# Tuning an antibody Fv against a MIP18 family-like protein

The target is a MIP18 family-like domain-containing protein from Lactobacillaceae, and the sequence may cover just one domain. The site lies mainly along a helix near the N-terminus and on the helices and loops beside it.

Target sequence: MLREAAKLSKTETAVMTALADVIDPELGIDMVNLGLIYNVTVVDGHCDIAMTLTTMGCPLGNMLDDAITEAALSVDGVTECDIHLVWEPAWNMGMMTRYAKVALGIHE

Starting Fv: VH: QVQLQQSGDDLVKPGASVKLSCKASGYDFLYSAIDWIKQRPGQGLEWIGRIDPLEDFTYYNEIFKGKATLTVDISSSTAYIQLSSLSSEDSAVYFCARFIIPKRAVLYWGQGTSVTVSS VL: DIQMTQSPASLSASVGETVTITCRTSGDIKNKLAWYQQKQGKSPQLLVYNANTLADGVPSRFSGSGSVTQYTLKISSLQPEDFGNYYCQHLDLDSSTFGGGTKVEIK

All structures and shifts in binding here are computed, not measured. Numbering is sequential along each chain, with no antibody scheme. Residues marked heavy or light belong to the Fv, and the rest to the target. Each candidate is built on and compared with the baseline, the best design so far.

## Heavy E55M

With heavy E55M in place, predicted binding is weaker than for the starting baseline. In CDR-H2, heavy Glu55 rests against target Lys7, Leu8 and Thr13 and hydrogen-bonds to the Leu8 backbone. Methionine is poorly suited to that bond, which may explain the loss, although the candidate yields no reliable pose.

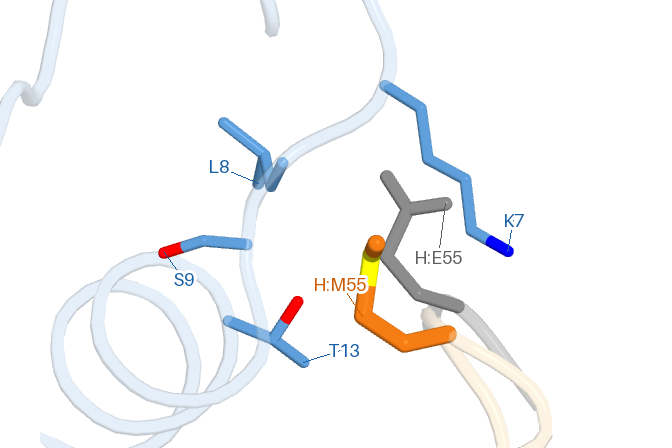
Heavy E55M is overlaid on the earlier pose, with the old side chain gray, the new one orange, and target Lys7, Leu8, Ser9 and Thr13 blue. These views use one predicted model apiece and draw its polar contacts as dashes; only those that persist from model to model count as bonds in the text.

## Heavy D52L

Relative to the baseline, heavy D52L is predicted to bind far better. This CDR-H2 position trades a hydrogen bond to target Thr17 for packing against Thr13 and Ala14, while heavy Leu54 gains contact with target Leu8. The methyl groups on this face of the helix probably suit leucine better than a carboxylate that is costly to desolvate. The change is kept.

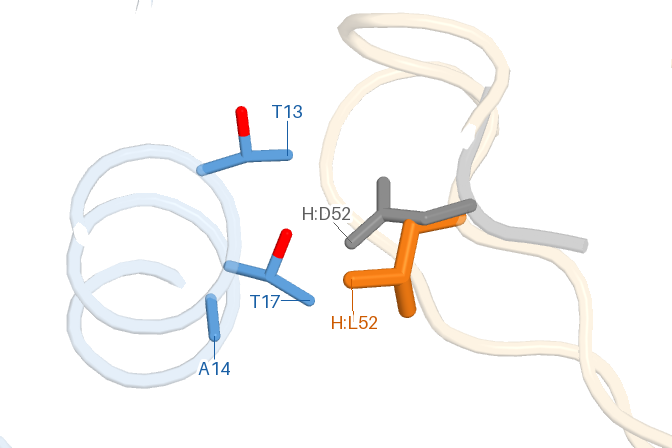
Heavy D52L is shown with target Thr13, Ala14 and Thr17.

## Heavy L52F

The prediction places heavy L52F below the baseline. The ring touches target Thr13 and Thr17 but gives up Ala14, and heavy Arg104 stops packing against target Ser74. Hydrophobicity alone seems insufficient, with leucine's smaller, branched shape the better fit, so leucine stays.

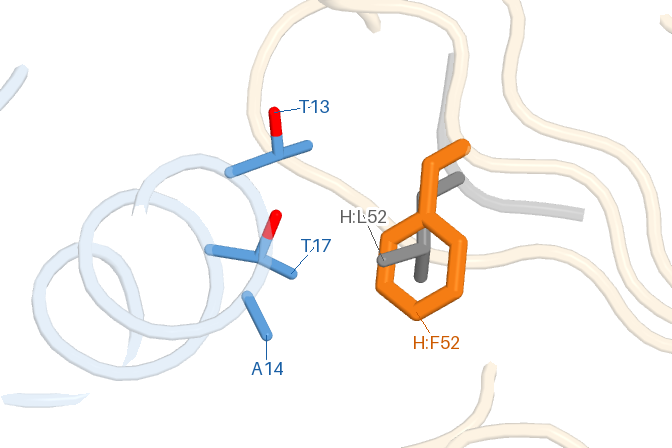
Heavy L52F appears beside target Thr13, Ala14 and Thr17.

## Heavy R104P

If heavy R104P is introduced, the expected result is a large impairment of binding. In CDR-H3, heavy Arg104 lies against target Ser74 and hydrogen-bonds to its backbone. Proline cannot donate that bond and may also distort the loop, but without a trustworthy pose these explanations cannot be separated. Arginine is retained.

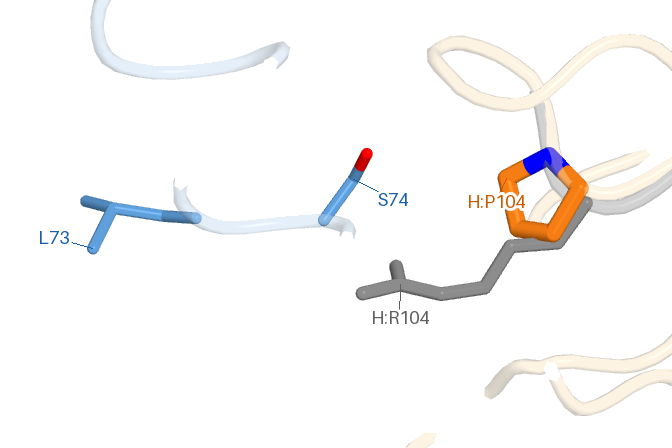
Heavy R104P is laid onto the earlier pose near target Leu73 and Ser74.

## Heavy P102T

The heavy P102T variant is modelled as a stronger binder than the baseline. Threonine preserves this CDR-H3 position's packing against target Ala18, Asp21 and Ala71 and adds a hydrogen bond to Asp21. A salt bridge from heavy Arg98 to the same aspartate disappears, but the compact donor apparently more than compensates. This candidate becomes the baseline.

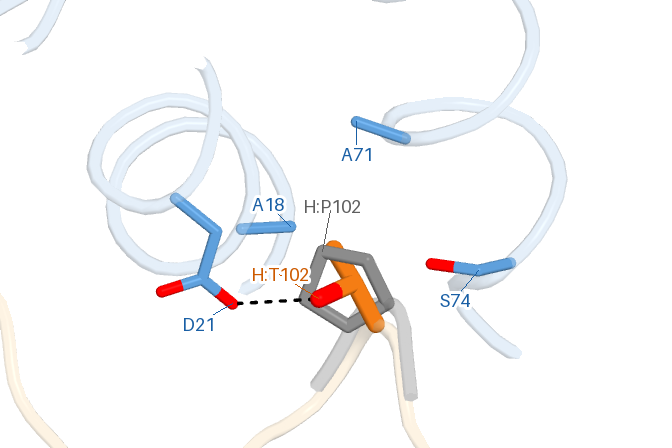
Heavy P102T is shown with target Ala18, Asp21, Ala71 and Ser74.

## Heavy R98W

The heavy R98W change compromises predicted affinity and is dropped. At the base of CDR-H3, heavy Arg98 now only grazes target Asp21. Tryptophan finds no lasting partner on the target, although heavy Phe57 picks up target Lys7. The contacts do not really explain the loss.

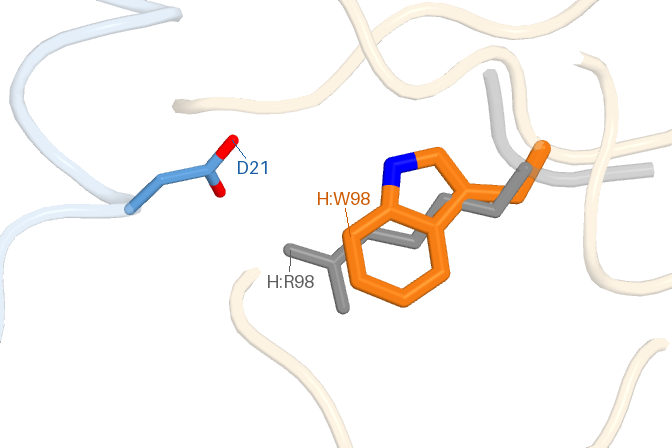
Heavy R98W appears with target Asp21.

## Heavy Y59M

With heavy Y59M in place, computed binding is far weaker than for the baseline. Heavy Tyr59 in CDR-H2 leans on target Lys10, and a flat ring plausibly supports the lysine's long side chain better than flexible methionine can. The candidate cannot be placed with confidence, so this is tentative. Tyrosine stays.

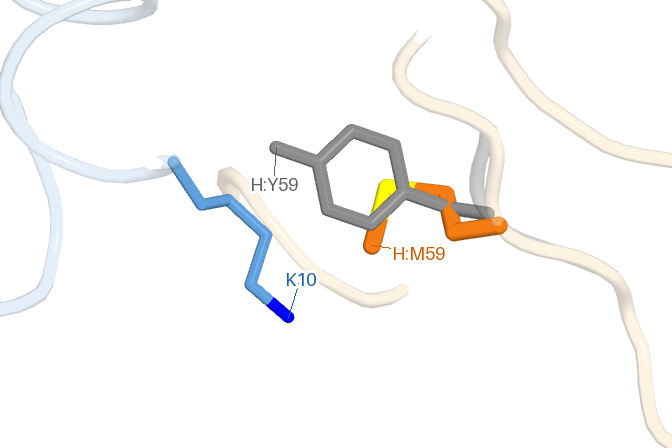
Heavy Y59M is superimposed on the earlier pose beside target Lys10.

## Light L93R

Relative to the baseline, light L93R is expected to bind worse. In CDR-L3, light Leu93 contacts target Ala14 and Asp76, and its backbone hydrogen-bonds to Asp76. Arginine keeps the Asp76 interactions and bonds to target Thr11, but leaves Ala14.

Elsewhere, heavy Phe57 gains target Lys7 and Leu8, and heavy Asp28 approaches the like-charged target Asp30. That repulsion or the lost nonpolar contact may outweigh the gains, and the change is discarded.

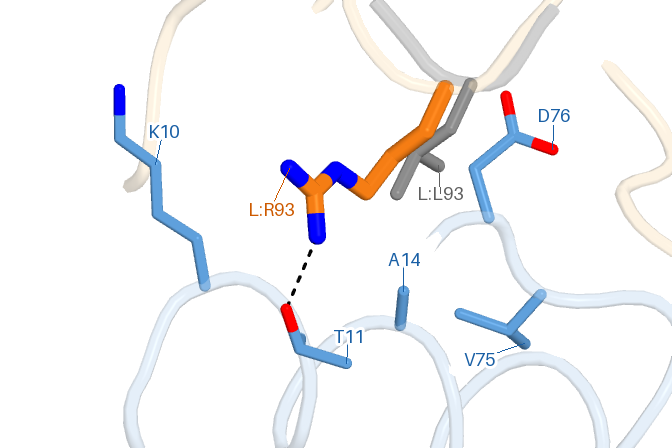
Light L93R is shown among target Lys10, Thr11, Ala14, Val75 and Asp76.

## Heavy L52H

Modelling puts heavy L52H far below the baseline. Where leucine sits against target Thr13 and Ala14, histidine merely brushes Thr13 and Thr17. A polar ring seems to offer neither the shape nor the chemistry for this patch, so leucine remains.

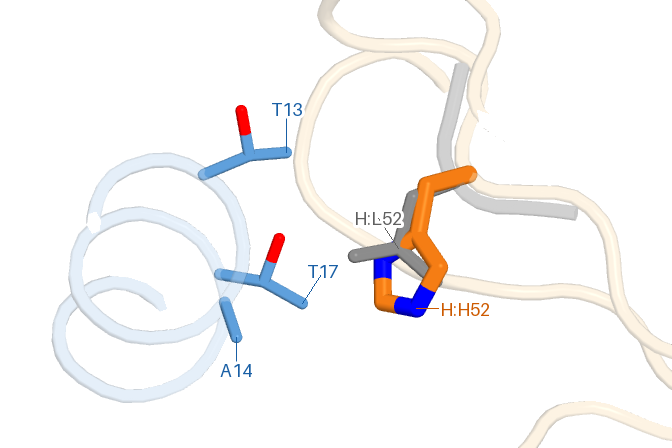
Heavy L52H appears with target Thr13, Ala14 and Thr17.

## Heavy D28G

If heavy D28G is introduced, the predicted verdict is improved binding. In CDR-H1, heavy Asp28 hydrogen-bonds to target Asn33 and packs against both Asn33 and Tyr99. Glycine hardly reaches either, and light Leu93 loses its packing against target Asp76.

The contacts therefore do not account for the gain. Removing a negative charge near target Asp30, or freeing the loop backbone, might contribute. The change is carried forward.

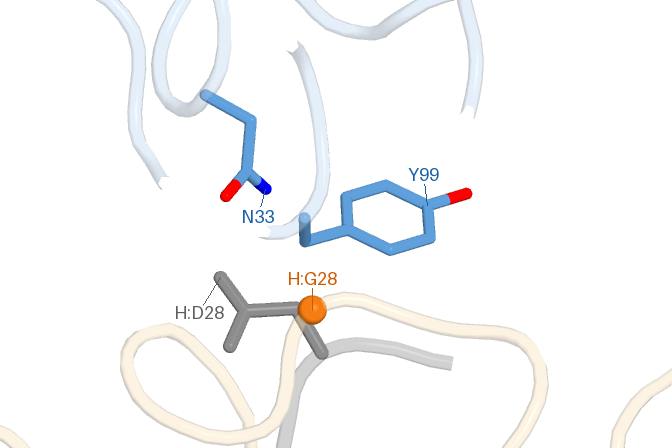
Heavy D28G is shown near target Asn33 and Tyr99.

## Heavy E55K

The heavy E55K variant is a weaker predicted binder than the baseline. Like glutamate, lysine bonds to the target Leu8 backbone and touches Thr13. It exchanges packing against Lys7 and Leu8 for contact with Ala6, including a bond to its backbone, while heavy Leu54 loses target Met16. The lost packing may be the cost, and glutamate stays.

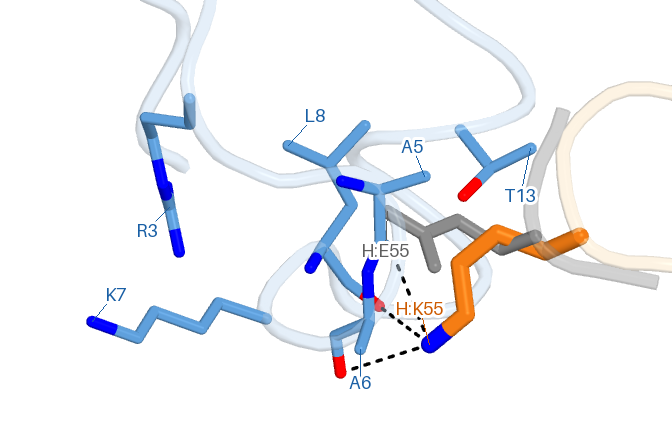
Heavy E55K appears with target Arg3, Ala5, Ala6, Lys7, Leu8 and Thr13.

## Heavy D56A+F57D

The heavy D56A+F57D pair boosts predicted affinity and enters the baseline. In CDR-H2, heavy position 56 has no persistent target contact before or after. Heavy Phe57 spreads over target Lys7, Ser9, Lys10 and Thr13, whereas aspartate packs against Lys10 and hydrogen-bonds to Thr13. The heavy Thr58 backbone also gains a bond to target Lys10.

A small acidic group plausibly suits this polar, lysine-bearing corner, but neither change is tested alone, so the credit belongs to the pair.

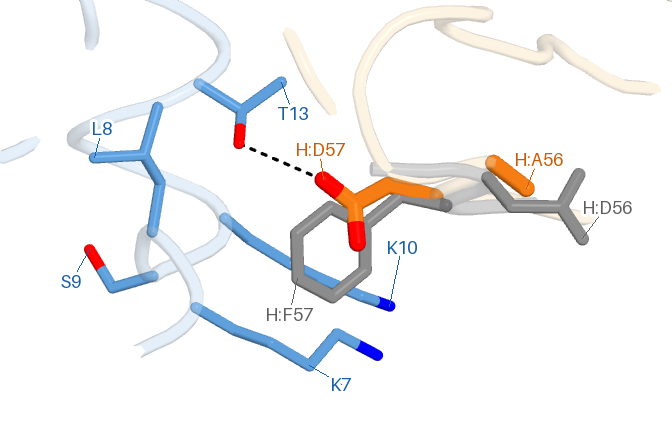
Heavy D56A+F57D is shown with target Lys7, Leu8, Ser9, Lys10 and Thr13.

## Light K30G

With light K30G in place, predicted binding is about the same as for the baseline. Neither lysine nor glycine at this CDR-L1 position steadily engages the target, which fits the neutral result. The change is not adopted.

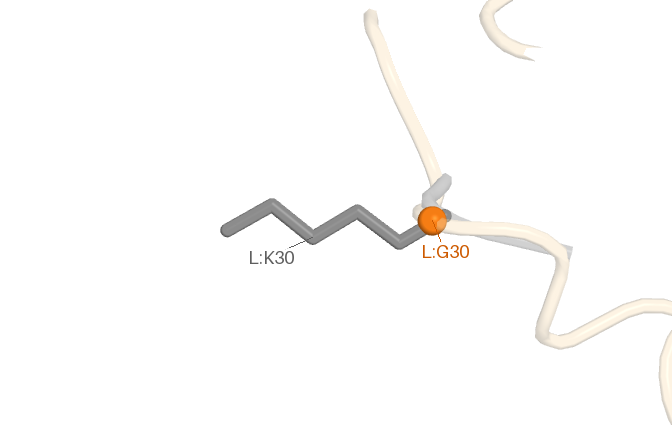
Light K30G is shown with no target residue near enough to draw.

## Heavy P53A

Relative to the baseline, heavy P53A is expected to bind about equally well. This CDR-H2 position makes no sustained target contact with either side chain, though light Leu93 regains its packing against target Asp76. The loop apparently tolerates losing proline's rigidity without profiting from it, and the baseline stands.

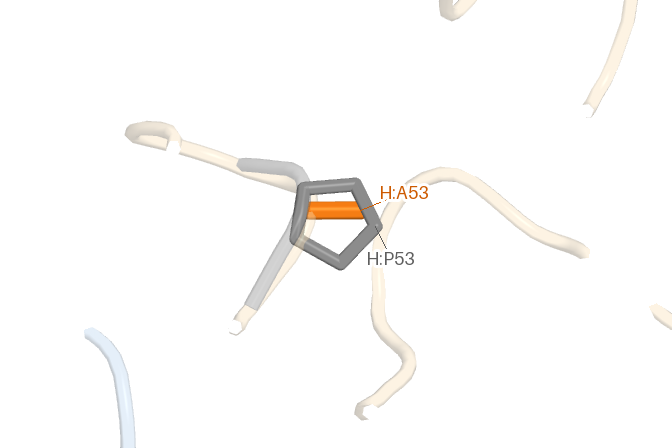
Heavy P53A appears without target residues, none being close enough.

## Heavy E55K + light K30G

The calculation places heavy E55K + light K30G roughly level with the baseline, and neither is kept. Heavy Lys55 retains a bond to the target Leu8 backbone and packs against Ala5, Ala6 and Leu8, leaving Lys7 and Thr13. Heavy Leu54 swaps target Met16 for Ala5, while light Gly30 has no stable contact.

The lysine was unfavorable earlier, but the baseline has since acquired heavy D56A+F57D, so the difference cannot be assigned to the light-chain change.

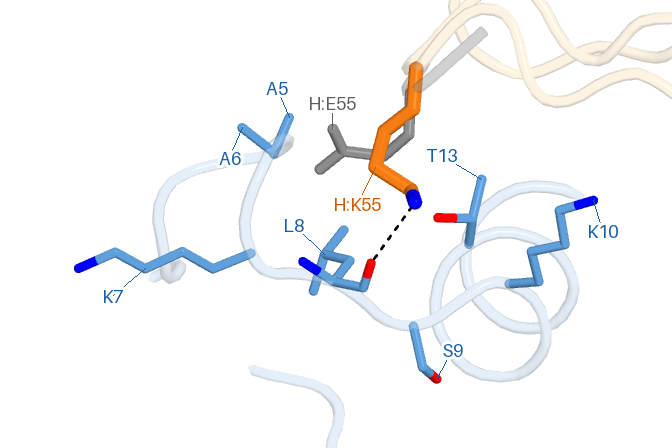
Heavy E55K is shown beside target Ala5 through Lys10 and Thr13.

## Heavy L52E

If heavy L52E is introduced, predicted binding is severely impaired. No dependable pose emerges to compare with leucine's packing against target Thr13 and Ala14. A carboxylate on this small nonpolar patch is the likely problem, consistent with the poorer showing of the original aspartate. Leucine is retained.

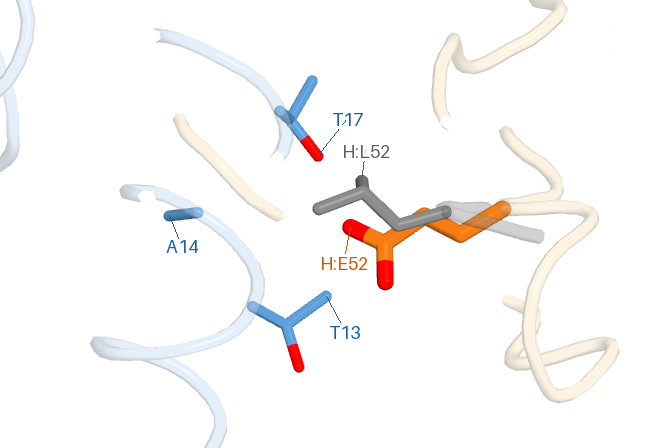
Heavy L52E appears with target Thr13, Ala14 and Thr17.

## The final design

The best design carries heavy D28G+D52L+D56A+F57D+P102T with an unchanged light chain. It is predicted to bind far better than the start, and its interface is modelled with confidence.

Final Fv: VH: QVQLQQSGDDLVKPGASVKLSCKASGYGFLYSAIDWIKQRPGQGLEWIGRILPLEADTYYNEIFKGKATLTVDISSSTAYIQLSSLSSEDSAVYFCARFIITKRAVLYWGQGTSVTVSS VL: DIQMTQSPASLSASVGETVTITCRTSGDIKNKLAWYQQKQGKSPQLLVYNANTLADGVPSRFSGSGSVTQYTLKISSLQPEDFGNYYCQHLDLDSSTFGGGTKVEIK

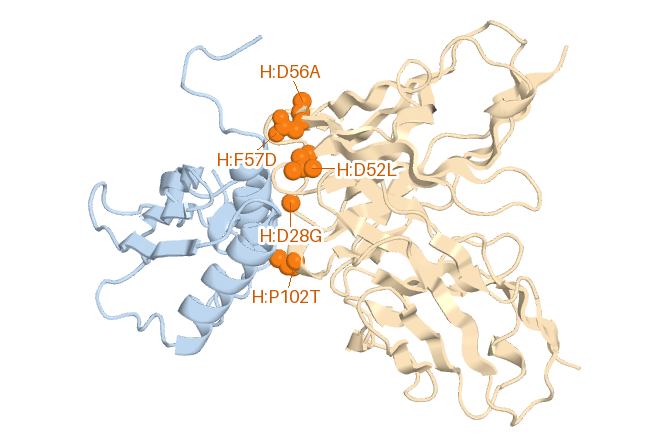
The whole final complex shows the target in pale blue, the Fv in pale orange, and side chains that differ from the start as orange spheres.

## What this target wants from a binder

The predictions favor aliphatic packing along the target helix from Thr13 to Ala18. Leucine at heavy 52 is the clearest preference, ahead of the acidic and aromatic residues tried. Light 93 also favors leucine over arginine, and heavy Leu54 and heavy Ile101 cover the same helix, though neither is varied.

Around that core, the models favor well-placed polar groups: threonine at heavy 102 for target Asp21, arginine at heavy 104 for the Ser74 backbone, and a hydrogen-bonding residue at heavy 55 for the Leu8 backbone, where nothing tried beats glutamate. Near target Lys10, they prefer heavy Tyr59 and the heavy Ala56 and Asp57 pair. Light Lys32 supplies an untested salt bridge to target Asp76, and heavy 28 does better as glycine than as aspartate.

The predictions argue most strongly against an acid or histidine at heavy 52, proline at heavy 104 and methionine at heavy 59, and they also disfavor tryptophan at heavy 98 and methionine at heavy 55.